An exposed β-strand edge poses a double chemical problem for a binder: its backbone amides and carbonyls need hydrogen-bond partners, while the nonpolar side chains beside it need cover from water. The site on this thioesterase from Rhodospirillales combined such an edge with a neighboring helical surface, where hydrophobic and charged residues lay close together.

Target sequence: MPTRLFSHEHRVHFGDSDAARIVYTPRFLEYAMEALEIFMADIIGFDWYHMNVAHGFGTPFVKVEMEMLAPLRPGDRVCVHVFVDKVGNSSLHFSTRGLRHDGELCFSTRFVCVVADQDAGKSIPIPAPMRARLDAYRSLCLEYAS

Starting 65-residue minibinder: HTRITWRLSPDGKILYAETDKGAPRTIYLEDGFRRITIEAAPGATISPDELRQIIREIEAVQRAQ

Predicted starting complex, target first:
């Protein structure tokens, strides 16, 4: 388990923006998803695309929310911080915050996921090894906020 | 492959859409795309691949404006 909160840096590419050189807002969700995917694989130890084959379950989404708070432009660097807000019986609540290089908060996202059995399509309790890592990381999130 | 049928609210401030795959999904595009909400129907879920496709469709809508 890391000693600092996880973040993933993304460099805004020229092709992410419109003619006015402002990033299309759905791209913020792409940045957040990339950060969450890496977080799940590297910190929690459960890769989105391989967990079905390896374990017979997935963590699909139930709800996704994003709010743009400031624009991003080509050449900007944004650091996407991942938080575990809640670990339920079967549900996982994540948030992300995209901070521009100058420290400005540019976007915020919230993800509600469930652990679901691949074959039955039903939610299942969070597996013990996954819960242990999520709980440890959430404790780190709580220390950071205090 | 997800197909999205888009409907705009009468005041033009919220873009509402349903998908053709499995249970319906609700997508809200508010405040000039500054707020995006994607919600699965009760009892349904959205895979990472499906979410990426939905994001691409939302971008296509924004690019068309």
């Amino acid at each position: 388990m890391p000693t600092r909160l996880f973040s993933h840096e993304h460099r805004v590419h020229f092709g992410d923006s419109d003619a006015a050189r402002i990033v299309y807002t759905p791209r913020f969700l792409e940045y957040a998803m990339e950060a969450l995917e890496i977080f799940m694989a590297d910190i929690i130890g459960f890769d989105w695309y391989h967990m079905n084959v390896a374990h017979g379950f997935g963590t699909p989404f139930v709800k996704v929310e994003m709010e743009m708070l400031a624009p991003l432009r080509p050449g900007d660097r944004v650091c996407v911080h991942v938080f575990v807000d809640k670990v339920g019986n079967s549900s996982l609540h994540f948030s992300t915050r995209g901070l521009r290089h100058d420290g400005e908060l540019c976007f915020s996202t919230r993800f509600v996921c469930v652990v679901a059995d691949q074959d039955a399509g039903k939610s299942i309790p969070i597996p013990a090894p996954m819960r242990a890592r999520l709980d440890a990381y959430r404790s780190l999130c709580l220390e950071y906020a205090s | 492959h997800t197909r999205i049928t888009w409907r705009l609210s009468p005041d033009g401030k919220i873009l509402y859409a349903e998908t053709d795959k499995g249970a319906p999904r609700t997508i809200y595009l508010e405040d000039g795309f500054r707020r995006i909400t994607i919600e699965a129907a009760p009892g349904a879920t959205i895979s990472p691949d499906e979410l990426r496709q939905i994001i691409r469709e939302i971008e296509a809508v924004q690019r068309a404006q």

All structures and outcomes here reflect how a structure prediction model saw the interface, and none was measured in a laboratory.

At the start, the binder's fourth strand paired with the target's edge, with binder R34, I36, I38 and A40 making backbone hydrogen bonds to target M68, M66, V64 and V62, respectively. Binder I46, in the following loop, extended the pairing to target F61. The binder's helix lay across target Y24, P26, L29, M33 and W48, with salt bridges from binder R52 to target E37 and from binder E59 to target R27. Each new design carried binder mutations chosen by a script and was compared with the parent, the best design up to that point.

The E39Q/T45N design ranked level with the parent. Binder Q39 lay against target K63 as the glutamate had, and binder N45 took over the threonine's contact with target P60. Both mutations kept a polar side chain of similar size, and the negative charge at position 39 appeared dispensable. Neither was kept.

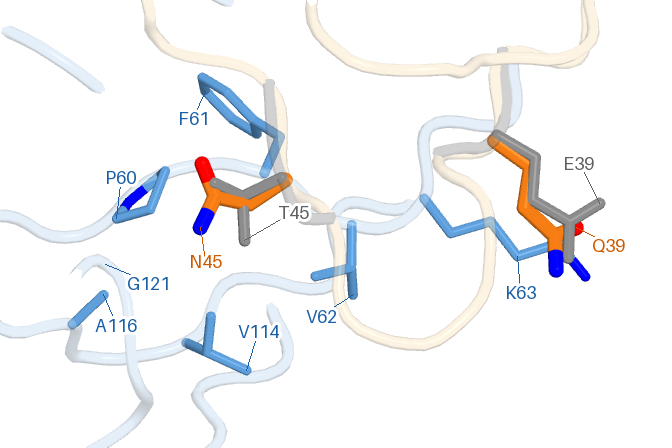
Binder T45N and E39Q near target P60, F61, V62 and K63, with old side chains in gray, new ones in orange and target residues in blue. Dashes in these pictures mark polar contacts in a single prediction; a bond that most other predictions lack is treated as absent in the text.

With P48Y/Q62V, the model found binding about as likely as before. Binder Y48 still met target W48 but exchanged target F61 for M33. Binder V62, lacking an amide, gave up the hydrogen bond to the target T25 backbone and moved from target Y24 to P26. The salt bridge from binder R52 to target E37 also disappeared. New nonpolar contacts may have offset the polar losses, and the parent stayed.

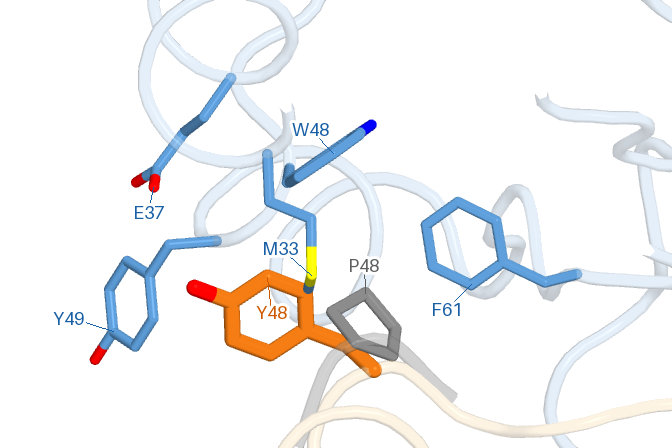
Binder P48Y among target M33, W48 and F61.

I36V/I55V also left the ranking where it was. Each mutation removed one carbon from a branched side chain. Binder V36 lost target P26 but retained L29 and its backbone pairing with M66, while binder V55 lost target M33 but still reached P26, L29 and E30. This hydrophobic patch seemed to tolerate slightly less filling, although the valines were not adopted.

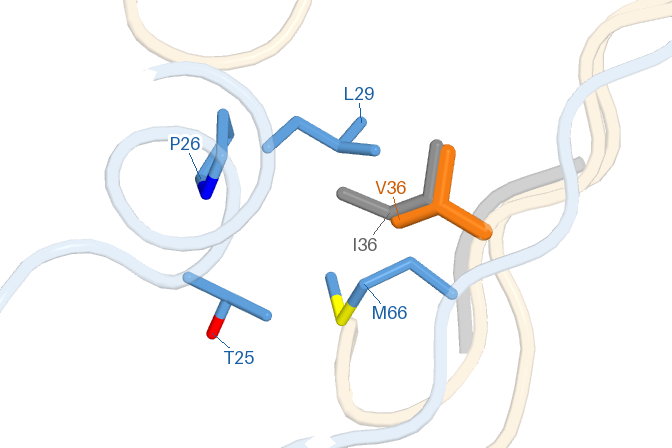
Binder I36V with target P26, L29 and M66.

E39A/E59L was, by the model, neither more nor less likely to bind. Binder A39 only grazed target V62 and K63. Binder L59 stayed against target Y24 and P26 but could not form the salt bridge to R27. That ion pair apparently added little overall, as often happens at a protein surface, where water competes for both charges. The parent remained.

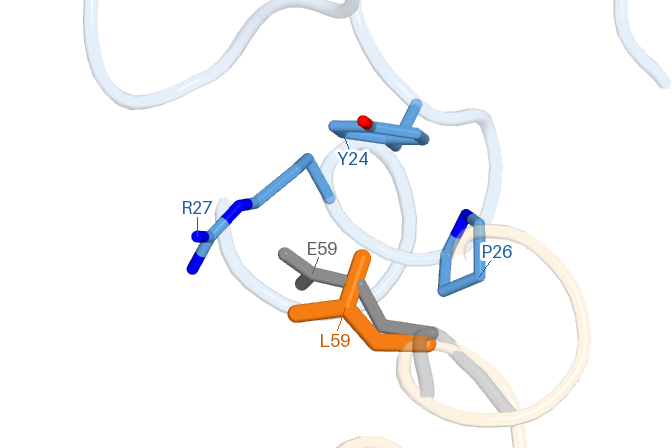
Binder E59L beside target Y24, P26 and R27.

The R25Y/T45V design ranked higher and became the parent. Binder V45 touched target P60, as the threonine had, but with a methyl group in place of a hydroxyl, a plausible improvement against a nonpolar proline ring. Binder position 25, in the third strand, had no lasting target contact before or after, so any effect there was probably indirect. Elsewhere, binder I38 gained contact with target V64 and binder I36 lost target L29. Because the mutations came together, neither could be credited alone.

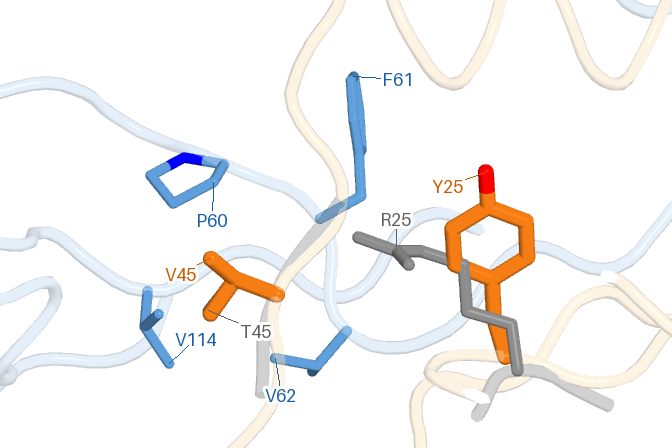
Binder T45V and R25Y, with target P60, F61, V62 and V114.

S47L/E59W ranked alongside this new parent and was set aside. Binder L47, in the loop, merely brushed target P60, so the larger side chain found little to cover. Binder W59 spread over target D16, Y24, P26 and R27 at the expense of the glutamate's salt bridge. The broad indole ring may have made up for the lost charge without adding anything further.

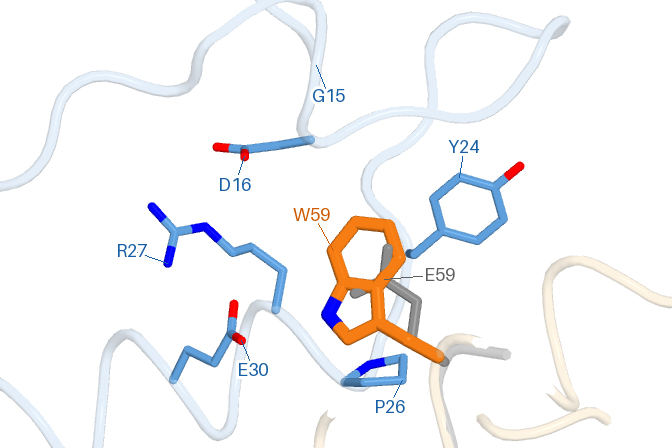
Binder E59W against target D16, Y24, P26 and R27.

For D49E/A60E, the predicted likelihood of binding was essentially unchanged. Binder D49 had formed a hydrogen bond with target Y49, whereas the longer glutamate held no stable contact. Binder position 60 stayed clear of the target as either residue. The hydrogen bond therefore looked peripheral, and neither of these helix mutations was retained.

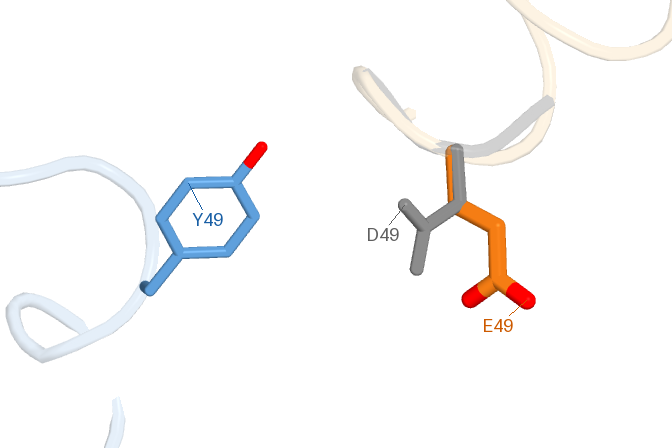
Binder D49E near target Y49.

The I55F/R63I design held the parent's rank without displacing it. Binder F55 covered target L29, E30 and M33 but no longer reached P26. Binder I63 kept the contact with target Y24 and removed a positive charge from beside target R27. Relieving that repulsion might have been expected to help, but the pair showed no net benefit.

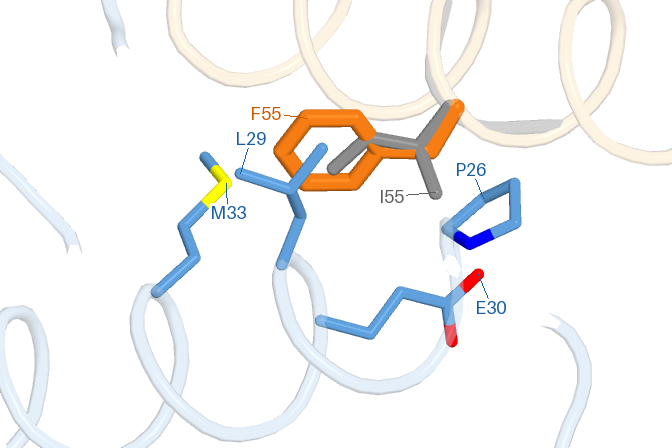
Binder I55F with target P26, L29, E30 and M33.

E39R/E59F was less likely to bind, by the model, and was discarded. Binder E39 had only skimmed target V62 and K63, but arginine placed a positive charge close to that lysine. Binder F59 kept contact with target Y24, P26 and R27 without the salt bridge, and binder I38 lost target V64. Since designs with leucine or tryptophan at binder position 59 had lost the same bridge and held their rank, repulsion from target K63 was the likelier cause, though it was not isolated.

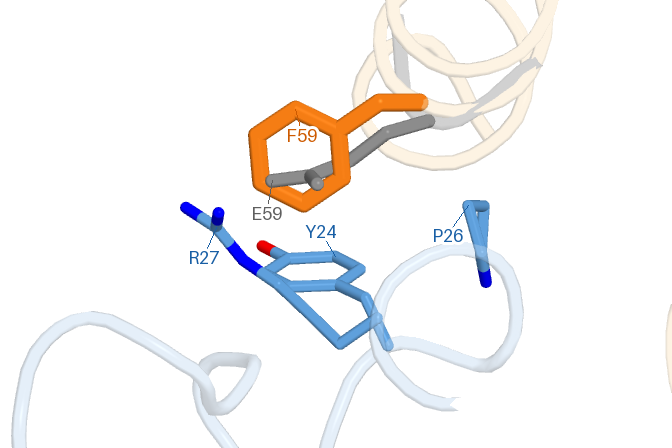
Binder E59F beside target Y24, P26 and R27.

P24R/I58V was more likely to bind, by the model, and both mutations were carried forward. Binder V58 preserved the isoleucine's contact with target P26, and binder position 24 made no persistent target contact as proline or arginine. The contacts did not explain the gain. Replacing a proline restores a backbone NH and might have suited the binder's third strand, but this remained conjecture.

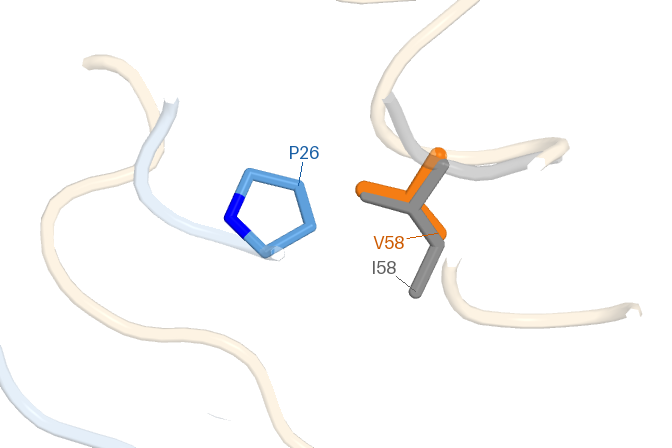
Binder I58V next to target P26.

A40L/I46R ranked lower, so the parent stood. Binder L40 maintained the backbone bond to target V62 and additionally reached F61. Binder R46, however, lost the isoleucine's backbone bond and close fit to target F61, and neighboring binder V45 came away from target P60. Binder P48 and D49 gained contacts with target Y49. The loop seemed to have shifted, either because a charged side chain suited the phenyl ring poorly or because the added leucine crowded it.

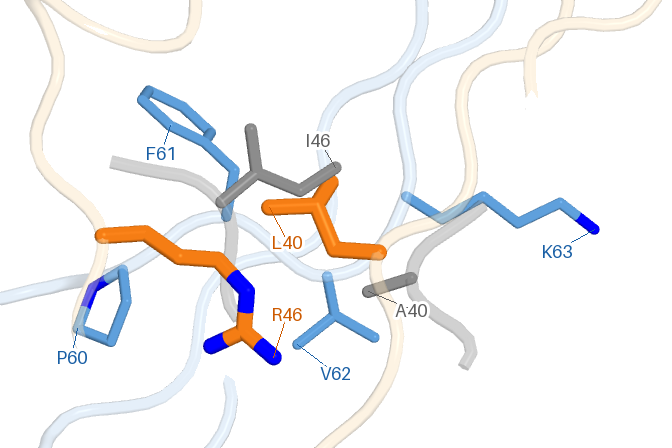
Binder A40L and I46R along target P60, F61, V62 and K63.

The charge swap R7E/E18R made no appreciable difference to the ranking and was not kept. These residues belonged to the binder's first and second strands and did not engage the target in either form. Together the mutations also preserved the net charge, so the target probably faced much the same surface.

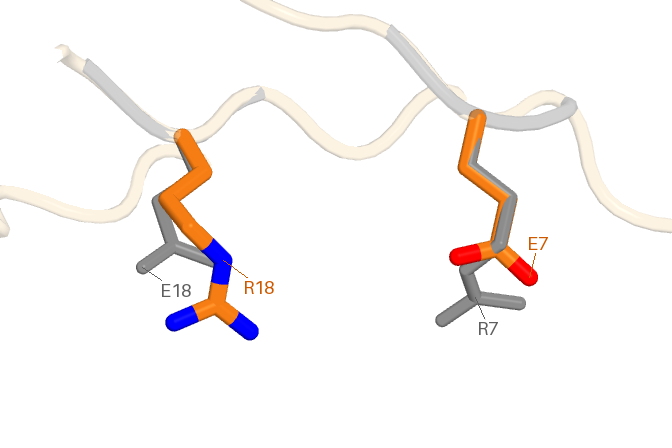
Binder R7E and E18R, with no target residue close enough to be drawn.

F33L/P48V matched the parent in predicted likelihood of binding. Binder L33 retained the hydrogen bond to target T25, which came from the binder's backbone and so did not need an aromatic ring. Binder V48 touched target W48 but lost F61. Proline, tyrosine and valine at this position had all reached the target tryptophan, suggesting a loose requirement for shape. The parent was unchanged.

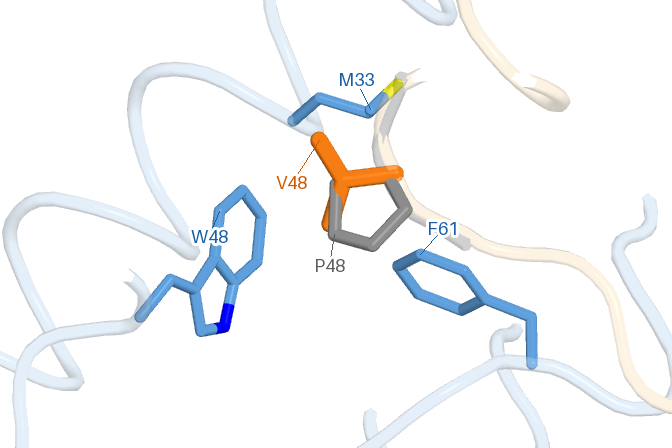
Binder P48V near target W48 and F61.

With E39L/R63Q, the rank again held steady and the parent was retained. In this parent, binder E39 formed a salt bridge with target K63, and leucine kept only the nonpolar contact. Binder Q63 remained against target Y24, shedding both the arginine's hydrogen bond to it and the repulsion from target R27. Like glutamine and alanine before it, leucine suggested that an uncharged residue was acceptable at binder position 39.

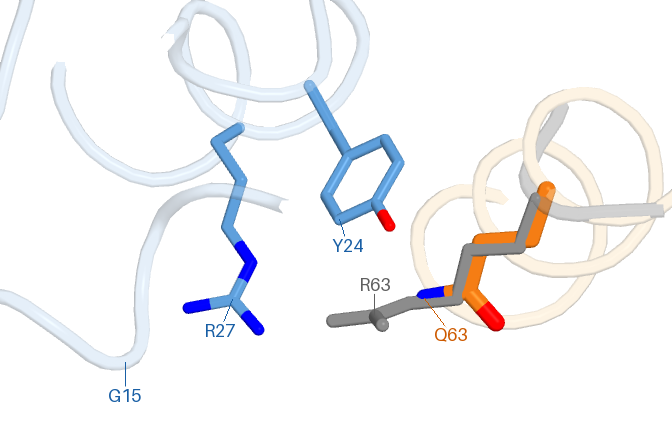
Binder R63Q with target G15, Y24 and R27.

R34S/Q62V ranked no higher and no lower, and was not pursued. Binder S34 still lay against target M68 and kept the backbone pairing, which evidently did not require a long side chain. Binder V62 contacted target Y24 and P26 but lost the hydrogen bond to the T25 backbone, a bond that again appeared expendable.

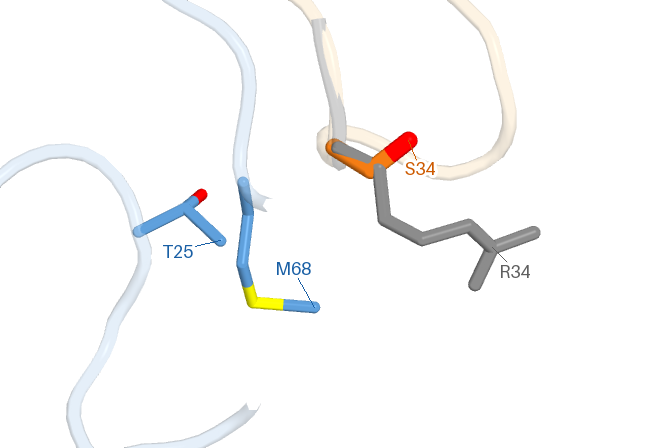
Binder R34S beside target T25 and M68.

The model judged R35F/V45F about as likely to bind as the parent, which stayed in place. Binder F35 rested against target E67 as the arginine had, and binder R34 picked up a salt bridge to that glutamate. Binder F45 reached beyond target P60 to V62, V114, A116 and K122. There was apparently room for an aromatic ring here, yet the wider contact brought this pair no advantage.

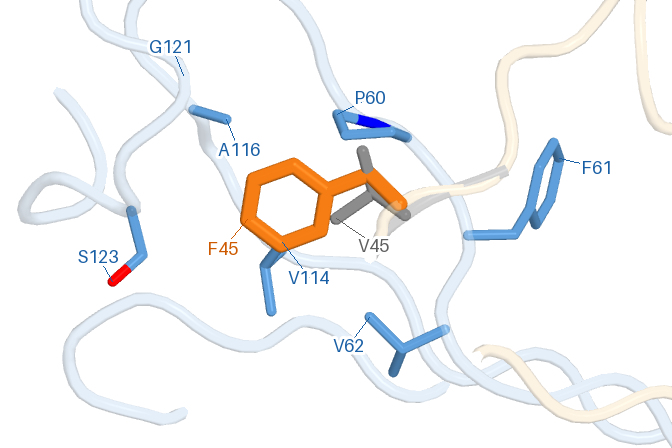
Binder V45F among target P60, V62, V114 and A116.

I46L/R63I ranked even with the parent and was not adopted. Binder L46 preserved both the backbone bond and the side-chain contact with target F61, in contrast to the earlier arginine. This was consistent with a preference for an aliphatic residue, whichever way it branched. Binder I63 stayed against target Y24, giving up the hydrogen bond along with the charge near target R27.

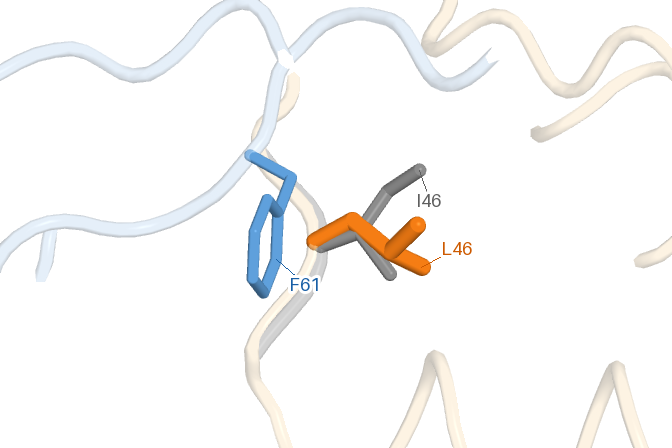
Binder I46L against target F61.

The I38H/E39R design ranked far lower and was rejected. Binder H38 kept the backbone pairing but set a polar ring against target V64, while binder L51 lost its contact with that valine. Binder R39 turned the salt bridge with target K63 into a meeting of like charges. A new salt bridge from binder R52 to target E30 evidently did not compensate. Both designs containing E39R had fallen, and the steeper drop here may have reflected added disruption around target V64, although the mutations were not separated.

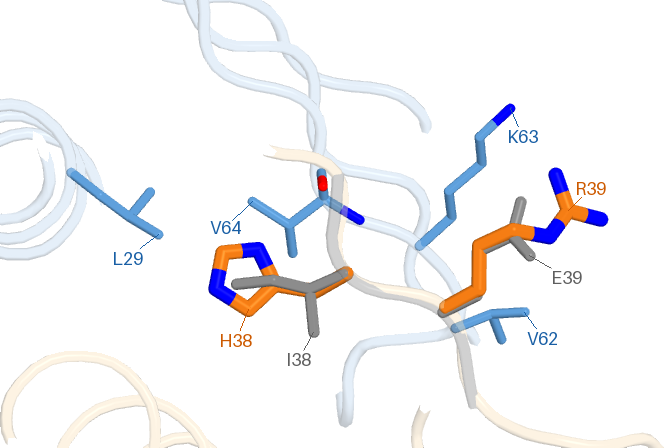
Binder I38H and E39R with target L29, V62, K63 and V64.

The best design overall was the one that added P24R/I58V to R25Y/T45V. It ranked far higher than the starting minibinder, and its interface was predicted with confidence.

Final sequence: HTRITWRLSPDGKILYAETDKGARYTIYLEDGFRRITIEAAPGAVISPDELRQIIREVEAVQRAQ

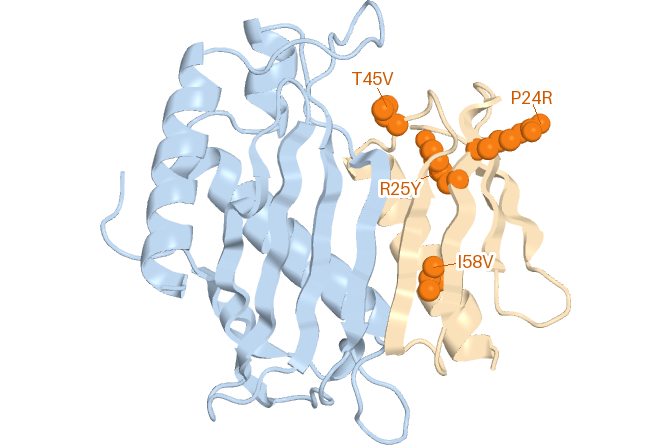
The final complex, with the target in pale blue, the binder in pale orange and the side chains that differ from the start as orange spheres.

For this target, the predictions favored continuous backbone pairing from binder positions 34, 36, 38, 40 and 46 to the edge running from target M68 to F61, backed by nonpolar side chains. These included isoleucine or valine at binder position 36, isoleucine at 38 against target V64, and isoleucine or leucine at 46 against target F61, with a small alanine at 40. On the binder's helix, L51 covered target M33, F61 and V64, and position 55 accepted hydrophobic residues of several sizes. The best design had valines at binder positions 45 and 58, facing target P60 and P26, but each arrived with a mutation away from the interface, R25Y or P24R, that could have contributed as much.

Binder positions 48, 59, 62 and 63 accepted varied side chains, and extra bulk or individual polar bonds seemed to matter little there. Position 39 was best left acidic or neutral. The changes to avoid, on these paired predictions, were a positive charge facing target K63, a polar ring against target V64, and charge or crowding that loosened the binder's loop from target P60 and F61.